# A nanobody against a gammaproteobacterial oxidoreductase

A methionine on a helix sits at the centre of this site, offering both a flexible, nonpolar side chain and a backbone hydrogen bond. It belongs to the target, an oxidoreductase from a Gammaproteobacteria bacterium. All structures and binding effects here are computed estimates that only experiments could confirm.

Target sequence: MSRIILDGAITESTWTTVEAGADHSAANVLVTIDDYAADPGLQGRKDAGVWVAADDDIDRLQAHVGSLELIALHFPAFTDGRALSHATTLRMRMGYTGELRAIGDVRRDQIEHMLRCGINAFELPEGADVDAALDGLKEFSHSYQTSTNTPEPLFRKRS

Starting nanobody: QVQLQESGGGLVQAGGSLRLSCAASGNAANIIGMGWYRQAPGKEREFVAGILKNGIEAYADSVKGRFTISRDNAKNTVYLQMNSLKPEDTAVYYCAVLRPLFTGRIPMRFYWGQGTQVTVSS

Computed backbone of the complex, before any changes:
Amino acid sequence: MSRIILDGAITESTWTTVEAGADHSAANVLVTIDDYAADPGLQGRKDAGVWVAADDDIDRLQAHVGSLELIALHFPAFTDGRALSHATTLRMRMGYTGELRAIGDVRRDQIEHMLRCGINAFELPEGADVDAALDGLKEFSHSYQTSTNTPEPLFRKRS
Amino acid sequence: QVQLQESGGGLVQAGGSLRLSCAASGNAANIIGMGWYRQAPGKEREFVAGILKNGIEAYADSVKGRFTISRDNAKNTVYLQMNSLKPEDTAVYYCAVLRPLFTGRIPMRFYWGQGTQVTVSS
């Protein structure tokens, strides 16, 4: 299990990525586009999704976006804009409304940028401080929506 | 709810231009993307162009170089400038808006306009 940020909340996730050609019989599995396209048994499962490499051909998912509930975008490096281009294409061109999850080199200071591209789930690398990452995202959301409103501190216990 | 108000459709000769606009109002906060789809009679709805809040644009191959999408974030309005129009561009053009649902863990939702007819005569 891993802790991820999904729709602005920390969530436990049991989803695992599976390499090309590997066994994908387990529940909550993210397979390659090739494996998903080649296996009608996967296409019928609600507990199967797809992970997308930055150099994958995203157009191959067009026929499947209506039935997919989870697509993960792999960031080989946080500076790689191809994964962000995939997010834009899935959301705006293909009309995908399911969970779009960033995996791989996902850094807390990049989550705001990824959110603006339509990504709504963030799996940070092992050892990352997910609570700190969420706090940073909440600060962004608050700053974006408001001008100079500063909430009153509530750290002192009231009697 | 998001309300979408489309304008700018009509009849034009091949080679001509039209400019579509779509204003989003009502519960329009947190719109992250706006765009256009089209549907010709007897065909499936197809993507035309989209623009995210951060300014990233996407175009269908059939319209690249001829159509330009733009966005006025202050007015929550998207525009589609259509130049060098061809009879193949004849369709109902639908405004599309992408935003998260208001509450809970419900994912992104598209909202659609009623459509505006574009007819390109040869």

Numbering runs sequentially along each chain, without an antibody scheme. At the start, the nanobody's framework residues Tyr37 and Phe47 meet target Met92, while CDR2 lies against target Thr88 and Cys117, and CDR3 against target Arg91. Each mutant is made from the best design so far, called the parent sequence, and compared with it.

## CDR3 beside the target helix

Predicted binding after Gly50 to Tyr in CDR2 and Phe110 to Ser in CDR3 is reduced. Binder Gly50 only grazes target Met92, whereas the Phe110 ring rests on target Arg91, Gly95 and Thr97. The mutant cannot be placed reliably, so crowding by tyrosine and loss of the ring are both possible causes.

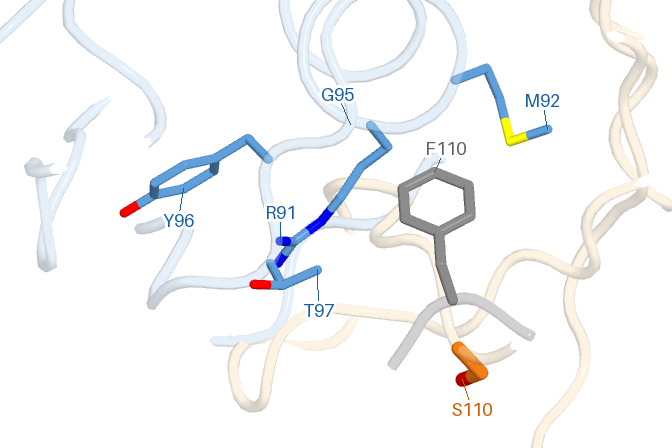
Phe110 to Ser, overlaid on the parent pose near target Arg91, Gly95 and Thr97, with the old side chain gray, the new one orange and the target blue. Each close-up shows one of several predicted models, with close polar atoms joined by dashes; some don't hold up in repeat predictions, and the text doesn't count them.

Once Phe110 to Gly is made alone, the binder is expected to grip more loosely than the parent sequence. No dependable pose emerges, but glycine has no side chain to cover target Arg91, Gly95 and Thr97, suggesting that the ring's packing matters.

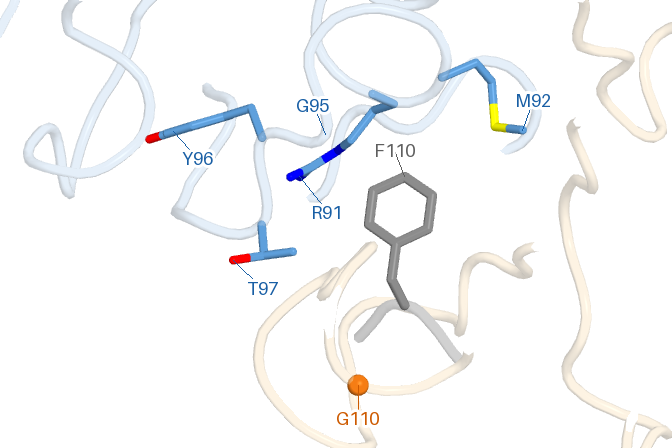
Phe110 to Gly, overlaid on the parent pose near target Arg91, Gly95 and Thr97.

## CDR2 around target Thr88

Here Leu52 to Arg, Ala58 to Val and Leu98 to Ser together lower predicted binding. Binder Leu52 covers target Thr88, Met92 and Cys117, Leu98 lies against target Arg91 and Met92, and Ala58 skims target Thr88. The new contacts are uncertain, though making both leucines polar plausibly costs hydrophobic packing.

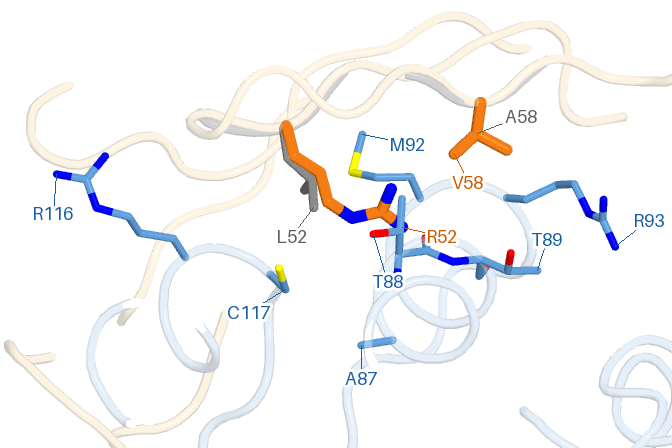
Leu52 to Arg and Ala58 to Val, overlaid on the parent pose near target Thr88, Met92 and Cys117.

Ile56 to Val seems to leave computed affinity intact. Isoleucine leans on target Thr88, and its extra carbon may contribute little, although the valine mutant's pose is unresolved. The parent sequence stays.

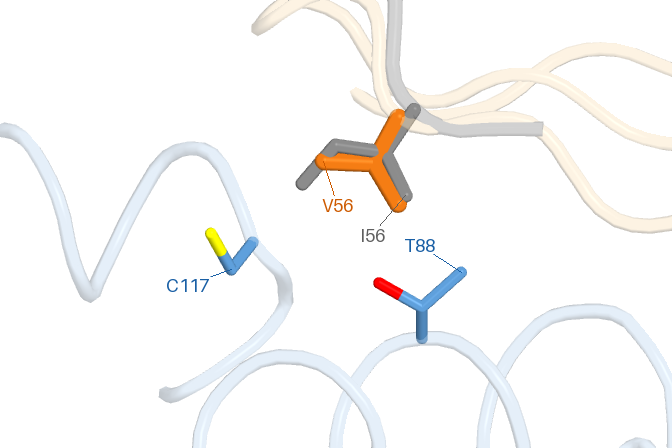
Ile56 to Val beside target Thr88 and Cys117.

The Ile56 to Leu mutant is set against the parent sequence, and its modelled binding is superior. The pose shifts, and the side chain trades target Thr88 for Leu84. Branching farther from the backbone may help it reach that nonpolar partner. Leu56 is carried forward.

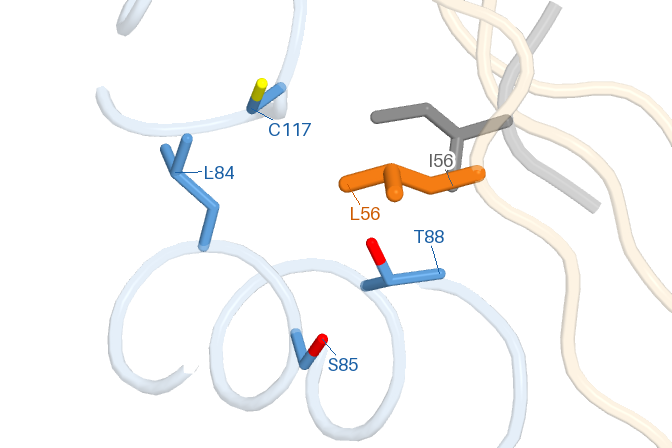
Ile56 to Leu beside target Leu84 and Thr88.

## CDR1 and CDR3 around target Arg91 and Met92

Predicted binding after Gly33 to Ala, Pro107 to Thr and Met108 to Ile is sharply reduced. In the parent sequence, Gly33 in CDR1 brushes target Met92, Pro107 meets target Gly98 and Asn120, and Met108 lies on target Arg91 and Gly118. With no trustworthy pose, the three effects cannot be separated.

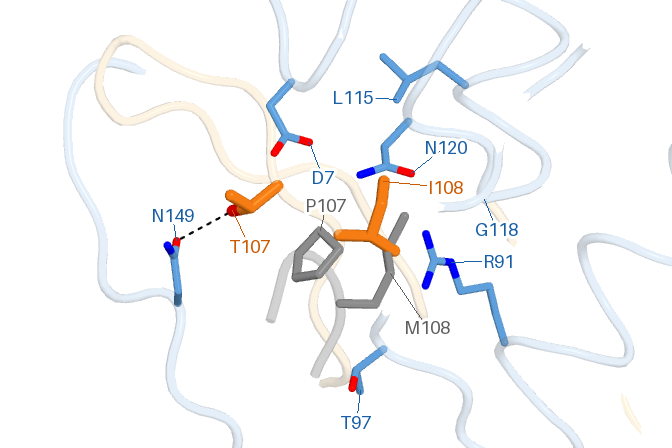
Met108 to Ile and Pro107 to Thr near target Arg91, Gly118 and Asn120.

With just Gly33 to Ala and Met108 to Ile, the binder is expected to hold far more loosely than the parent sequence. The large loss therefore does not require the proline edit. The geometry is again uncertain, but an added methyl near target Met92, or a branched side chain against target Arg91, may fit poorly.

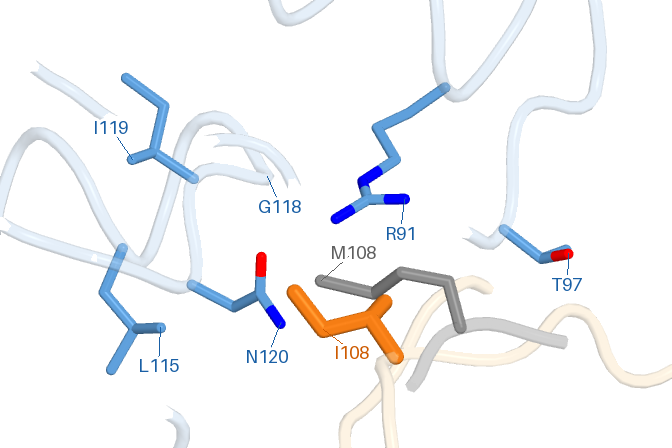
Met108 to Ile near target Arg91, Thr97 and Gly118.

Here Asn30 to Gln and Gly33 to Val greatly lower computed binding. Binder Asn30 hydrogen-bonds to target Ser143, and a longer amide could miss that partner, though no reliable pose shows this. Replacing Gly33 is common to these three large losses, hinting at a need for glycine's small size or backbone freedom.

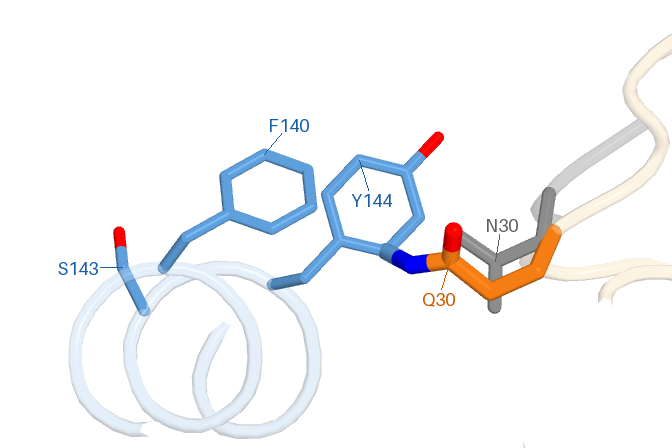
Asn30 to Gln near target Phe140, Ser143 and Tyr144.

## CDR2 near target Arg116 and Cys117

Leu52 to Phe, with Leu56 back to Ile, seems to leave predicted affinity unchanged. In a shifted pose, Phe52 meets target Thr88, Met92 and Cys117 just as leucine does, while binder position 56 returns from target Leu84 to Thr88. The ring may offset the cost of that reversal. Neither edit is kept.

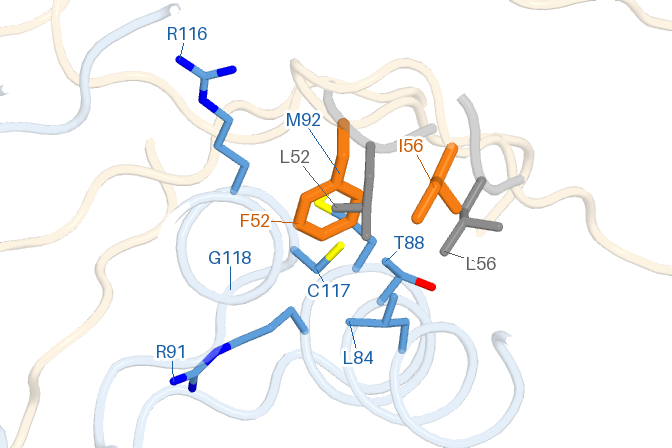
Leu52 to Phe and Leu56 to Ile near target Leu84, Thr88, Met92 and Cys117.

Set against the parent sequence, the mutant with Ala29 to Ser, Met34 to Arg and Leu52 to Ile shows superior modelled binding. Binder position 29 has no steady contact and position 34 only grazes target Met92, before and after. Ile52 keeps target Thr88 and Cys117 but exchanges Met92 for Arg91. Nearby, binder Lys53 and Asn54 gain backbone hydrogen bonds to the backbone of target Arg116, which may explain the gain. All three edits are kept.

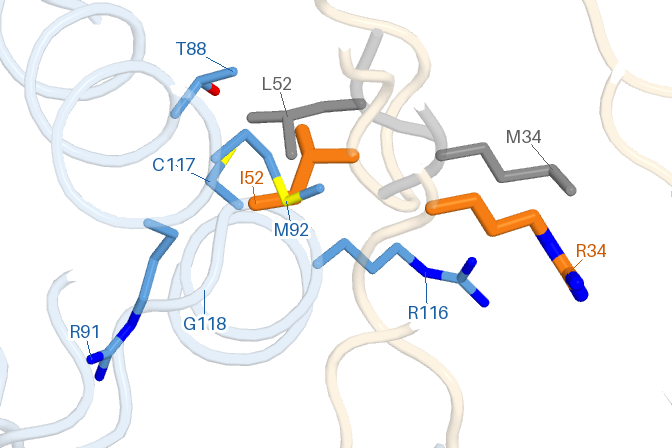
Leu52 to Ile and Met34 to Arg near target Thr88, Arg91, Met92 and Cys117.

Computed binding after Asn54 to Phe is reduced. The ring settles on target His113 and Arg116, but the pose moves and both backbone bonds to Arg116 disappear. Binder Ile52 also leaves target Arg91, and Leu56 leaves target Leu84. These losses apparently outweigh the new packing, which includes binder Phe110 on target Met92.

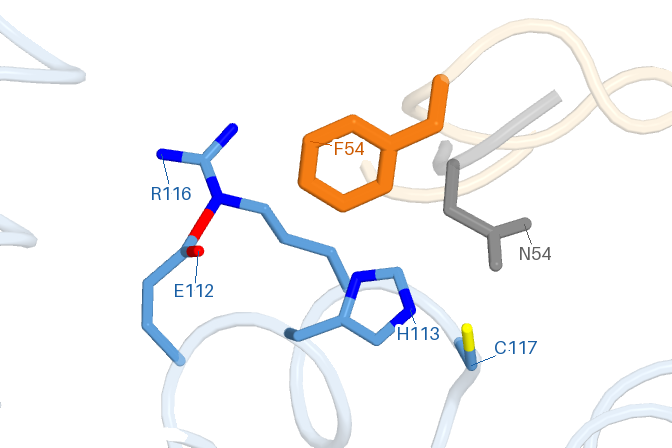
Asn54 to Phe near target His113, Arg116 and Cys117.

## Target Glu69 and the helical face

Once Gly33 to Ala, Tyr59 to Phe and Arg105 to Leu are made, the predicted grip is far looser. Binder Tyr59 scarcely reaches target Arg93, but Arg105 forms a salt bridge with target Glu69 that leucine cannot make. The mutant has no clear pose, and the lost charge and the replaced glycine are both plausible causes.

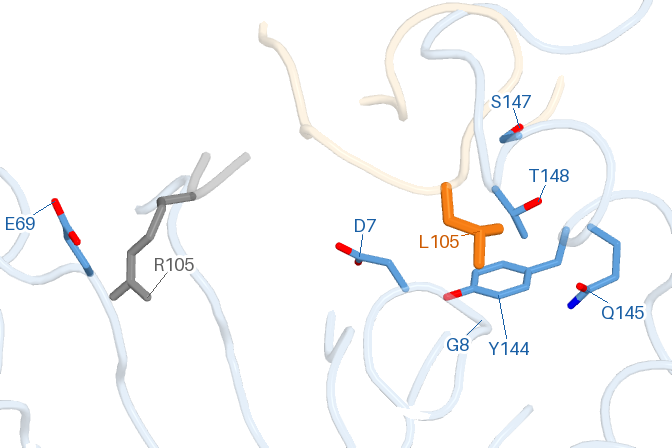
Arg105 to Leu, overlaid on the parent pose near target Asp7 and Glu69.

Here Ile52 to Trp, Asn54 to Phe and Ala58 to Met raise predicted binding. Trp52 adds target Met92 and Gly118 to isoleucine's contacts, and Met58 reaches target Thr88, Thr89 and Met92, where alanine has no steady partner. Phe54 rests on target Arg116 and Cys117, and in the shifted pose binder Phe102 gains target Leu115.

Broader nonpolar packing seems to repay the loss of the backbone bonds to target Arg116 and the contact with target Leu84. Since Phe54 alone is unfavorable, its companions probably compensate for it or change its fit. All three enter the parent sequence.

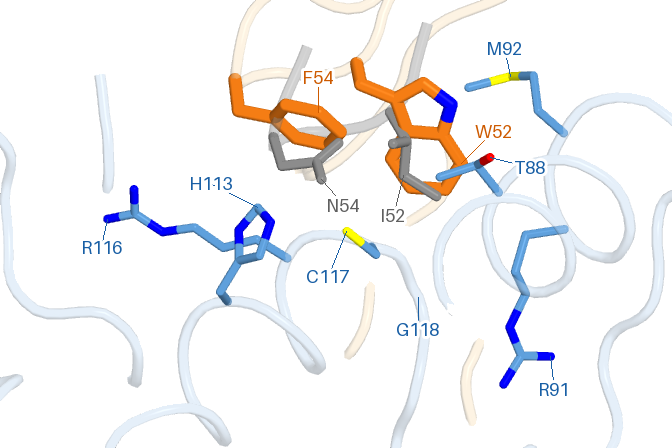
Ile52 to Trp and Asn54 to Phe near target Thr88, Met92, Arg116 and Cys117.

## The target loop at Thr97 and its surroundings

Leu56 to Met, Pro107 to Tyr and Phe110 to Leu seem to diminish modelled affinity greatly. In the parent sequence, Leu56 now sits on target Thr88, Pro107 brushes target Asp7, and Phe110 covers target Gly95 and Thr97. Losing that flat ring would fit the earlier results, but the new contacts are unknown and no edit is isolated.

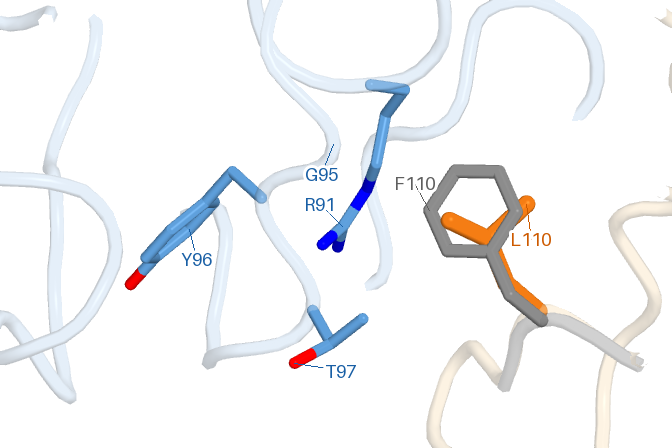
Phe110 to Leu, overlaid on the parent pose near target Gly95 and Thr97.

The mutant with Leu56 to Tyr, Ile106 to Asp and Met108 to His is far inferior to the parent sequence in predicted binding. It cannot be positioned with confidence. Histidine may follow target Arg91 and Gly118 less well than flexible methionine, aspartate may be repelled by target Asp7, or tyrosine may crowd target Thr88.

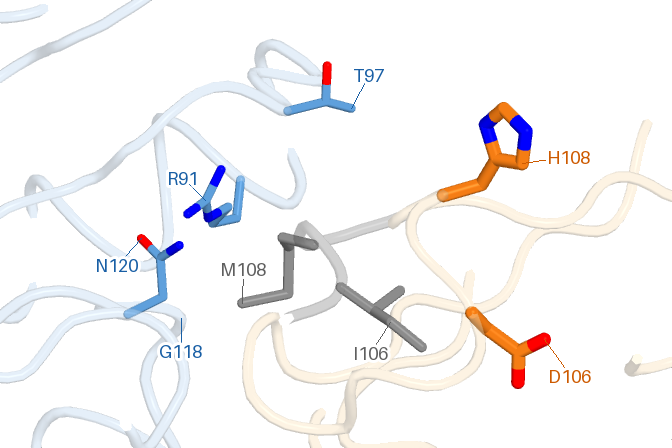
Met108 to His and Ile106 to Asp, overlaid on the parent pose near target Arg91, Thr97 and Gly118.

Predicted binding after Ala28 to Leu and Ile106 to Glu is improved. Their own contacts do not explain why: binder position 28 has no steady partner either way, and position 106 merely swaps a glancing touch on target Asp7 for one on Thr97. The benefit may be indirect, as binder Asn30 and Phe102 gain target Leu154, and binder Phe54 gains target His113. Both edits are carried forward.

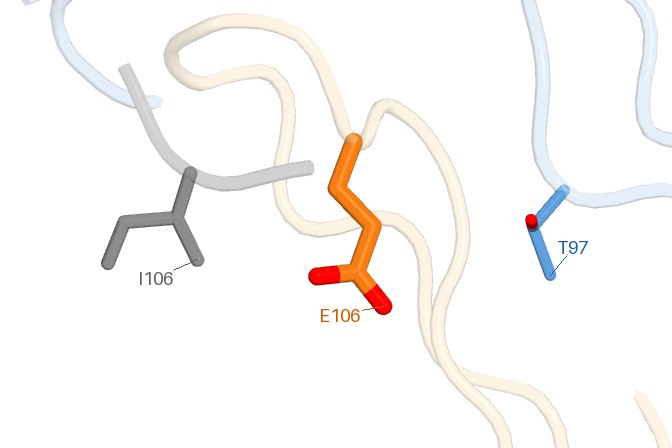
Ile106 to Glu beside target Thr97, with the old binder overlaid on the new pose.

Once Gly33 to Trp is made, the binder is expected to grip far more loosely than the parent sequence. This time the position is tested alone. No firm pose is available, but a bulky indole probably cannot fit where glycine approaches target Met92.

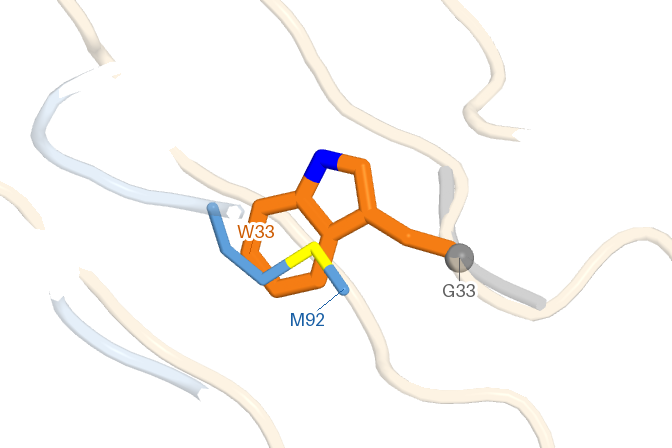
Gly33 to Trp beside target Met92.

Here Phe110 to Gln lowers computed binding steeply. The ring's packing against target Gly95 and Thr97 gives way to faint contact with target Arg91 and Gly95. The pose shifts, and the recently gained contacts with target Leu154 and His113 vanish, suggesting that the ring helps seat the whole binder.

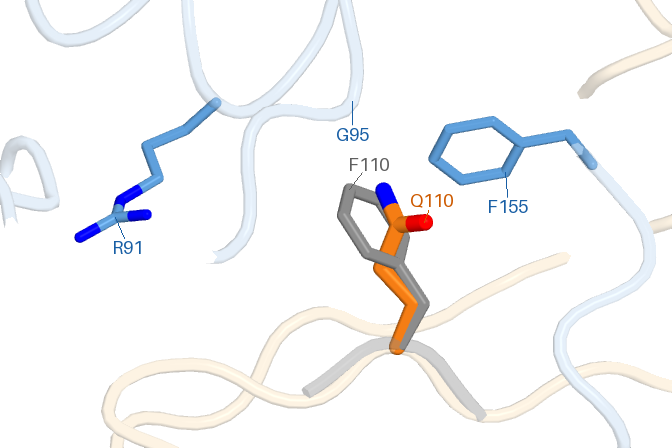
Phe110 to Gln near target Arg91, Gly95 and Phe155, with the old binder overlaid on the new pose.

## The whole interface

The best design carries Leu28, Ser29, Arg34, Trp52, Phe54, Leu56, Met58 and Glu106. Its predicted binding is far better than that of the starting nanobody, and its interface is modelled with confidence.

Final sequence: QVQLQESGGGLVQAGGSLRLSCAASGNLSNIIGRGWYRQAPGKEREFVAGIWKFGLEMYADSVKGRFTISRDNAKNTVYLQMNSLKPEDTAVYYCAVLRPLFTGREPMRFYWGQGTQVTVSS

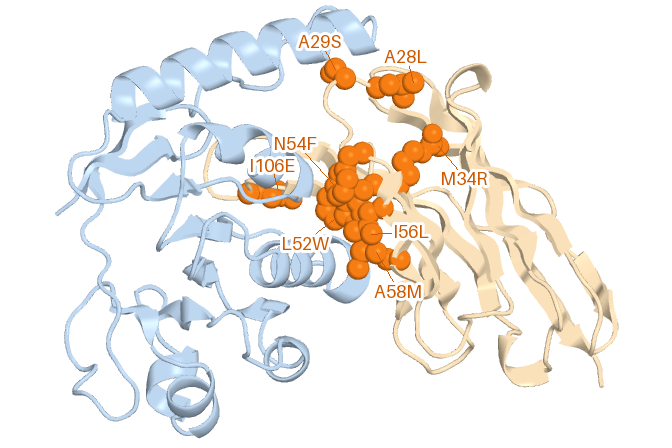
The final complex, with the target pale blue, the binder pale orange and side chains that differ from the start as orange spheres.

The predictions favor broad nonpolar cover of the target surface from Thr88 to Met92 and around Cys117. Binder Trp52, Phe54, Leu56 and Met58 supply it, although Phe54 is favored only in combination with Trp52 and Met58. In the framework, Phe47 adds packing and Tyr37 hydrogen-bonds to the backbone of target Met92, though neither is tested by an edit.

In CDR3, the clearest preference is for phenylalanine at position 110, against target Gly95 and Thr97. With less direct support, the models favor flexible Met108 on target Arg91, positive Arg105 opposite target Glu69, and aromatic Phe102 among target Leu115, Leu154 and Phe155. They argue against replacing binder Gly33, putting a small or polar residue at position 110, or making positions 52 and 98 polar together.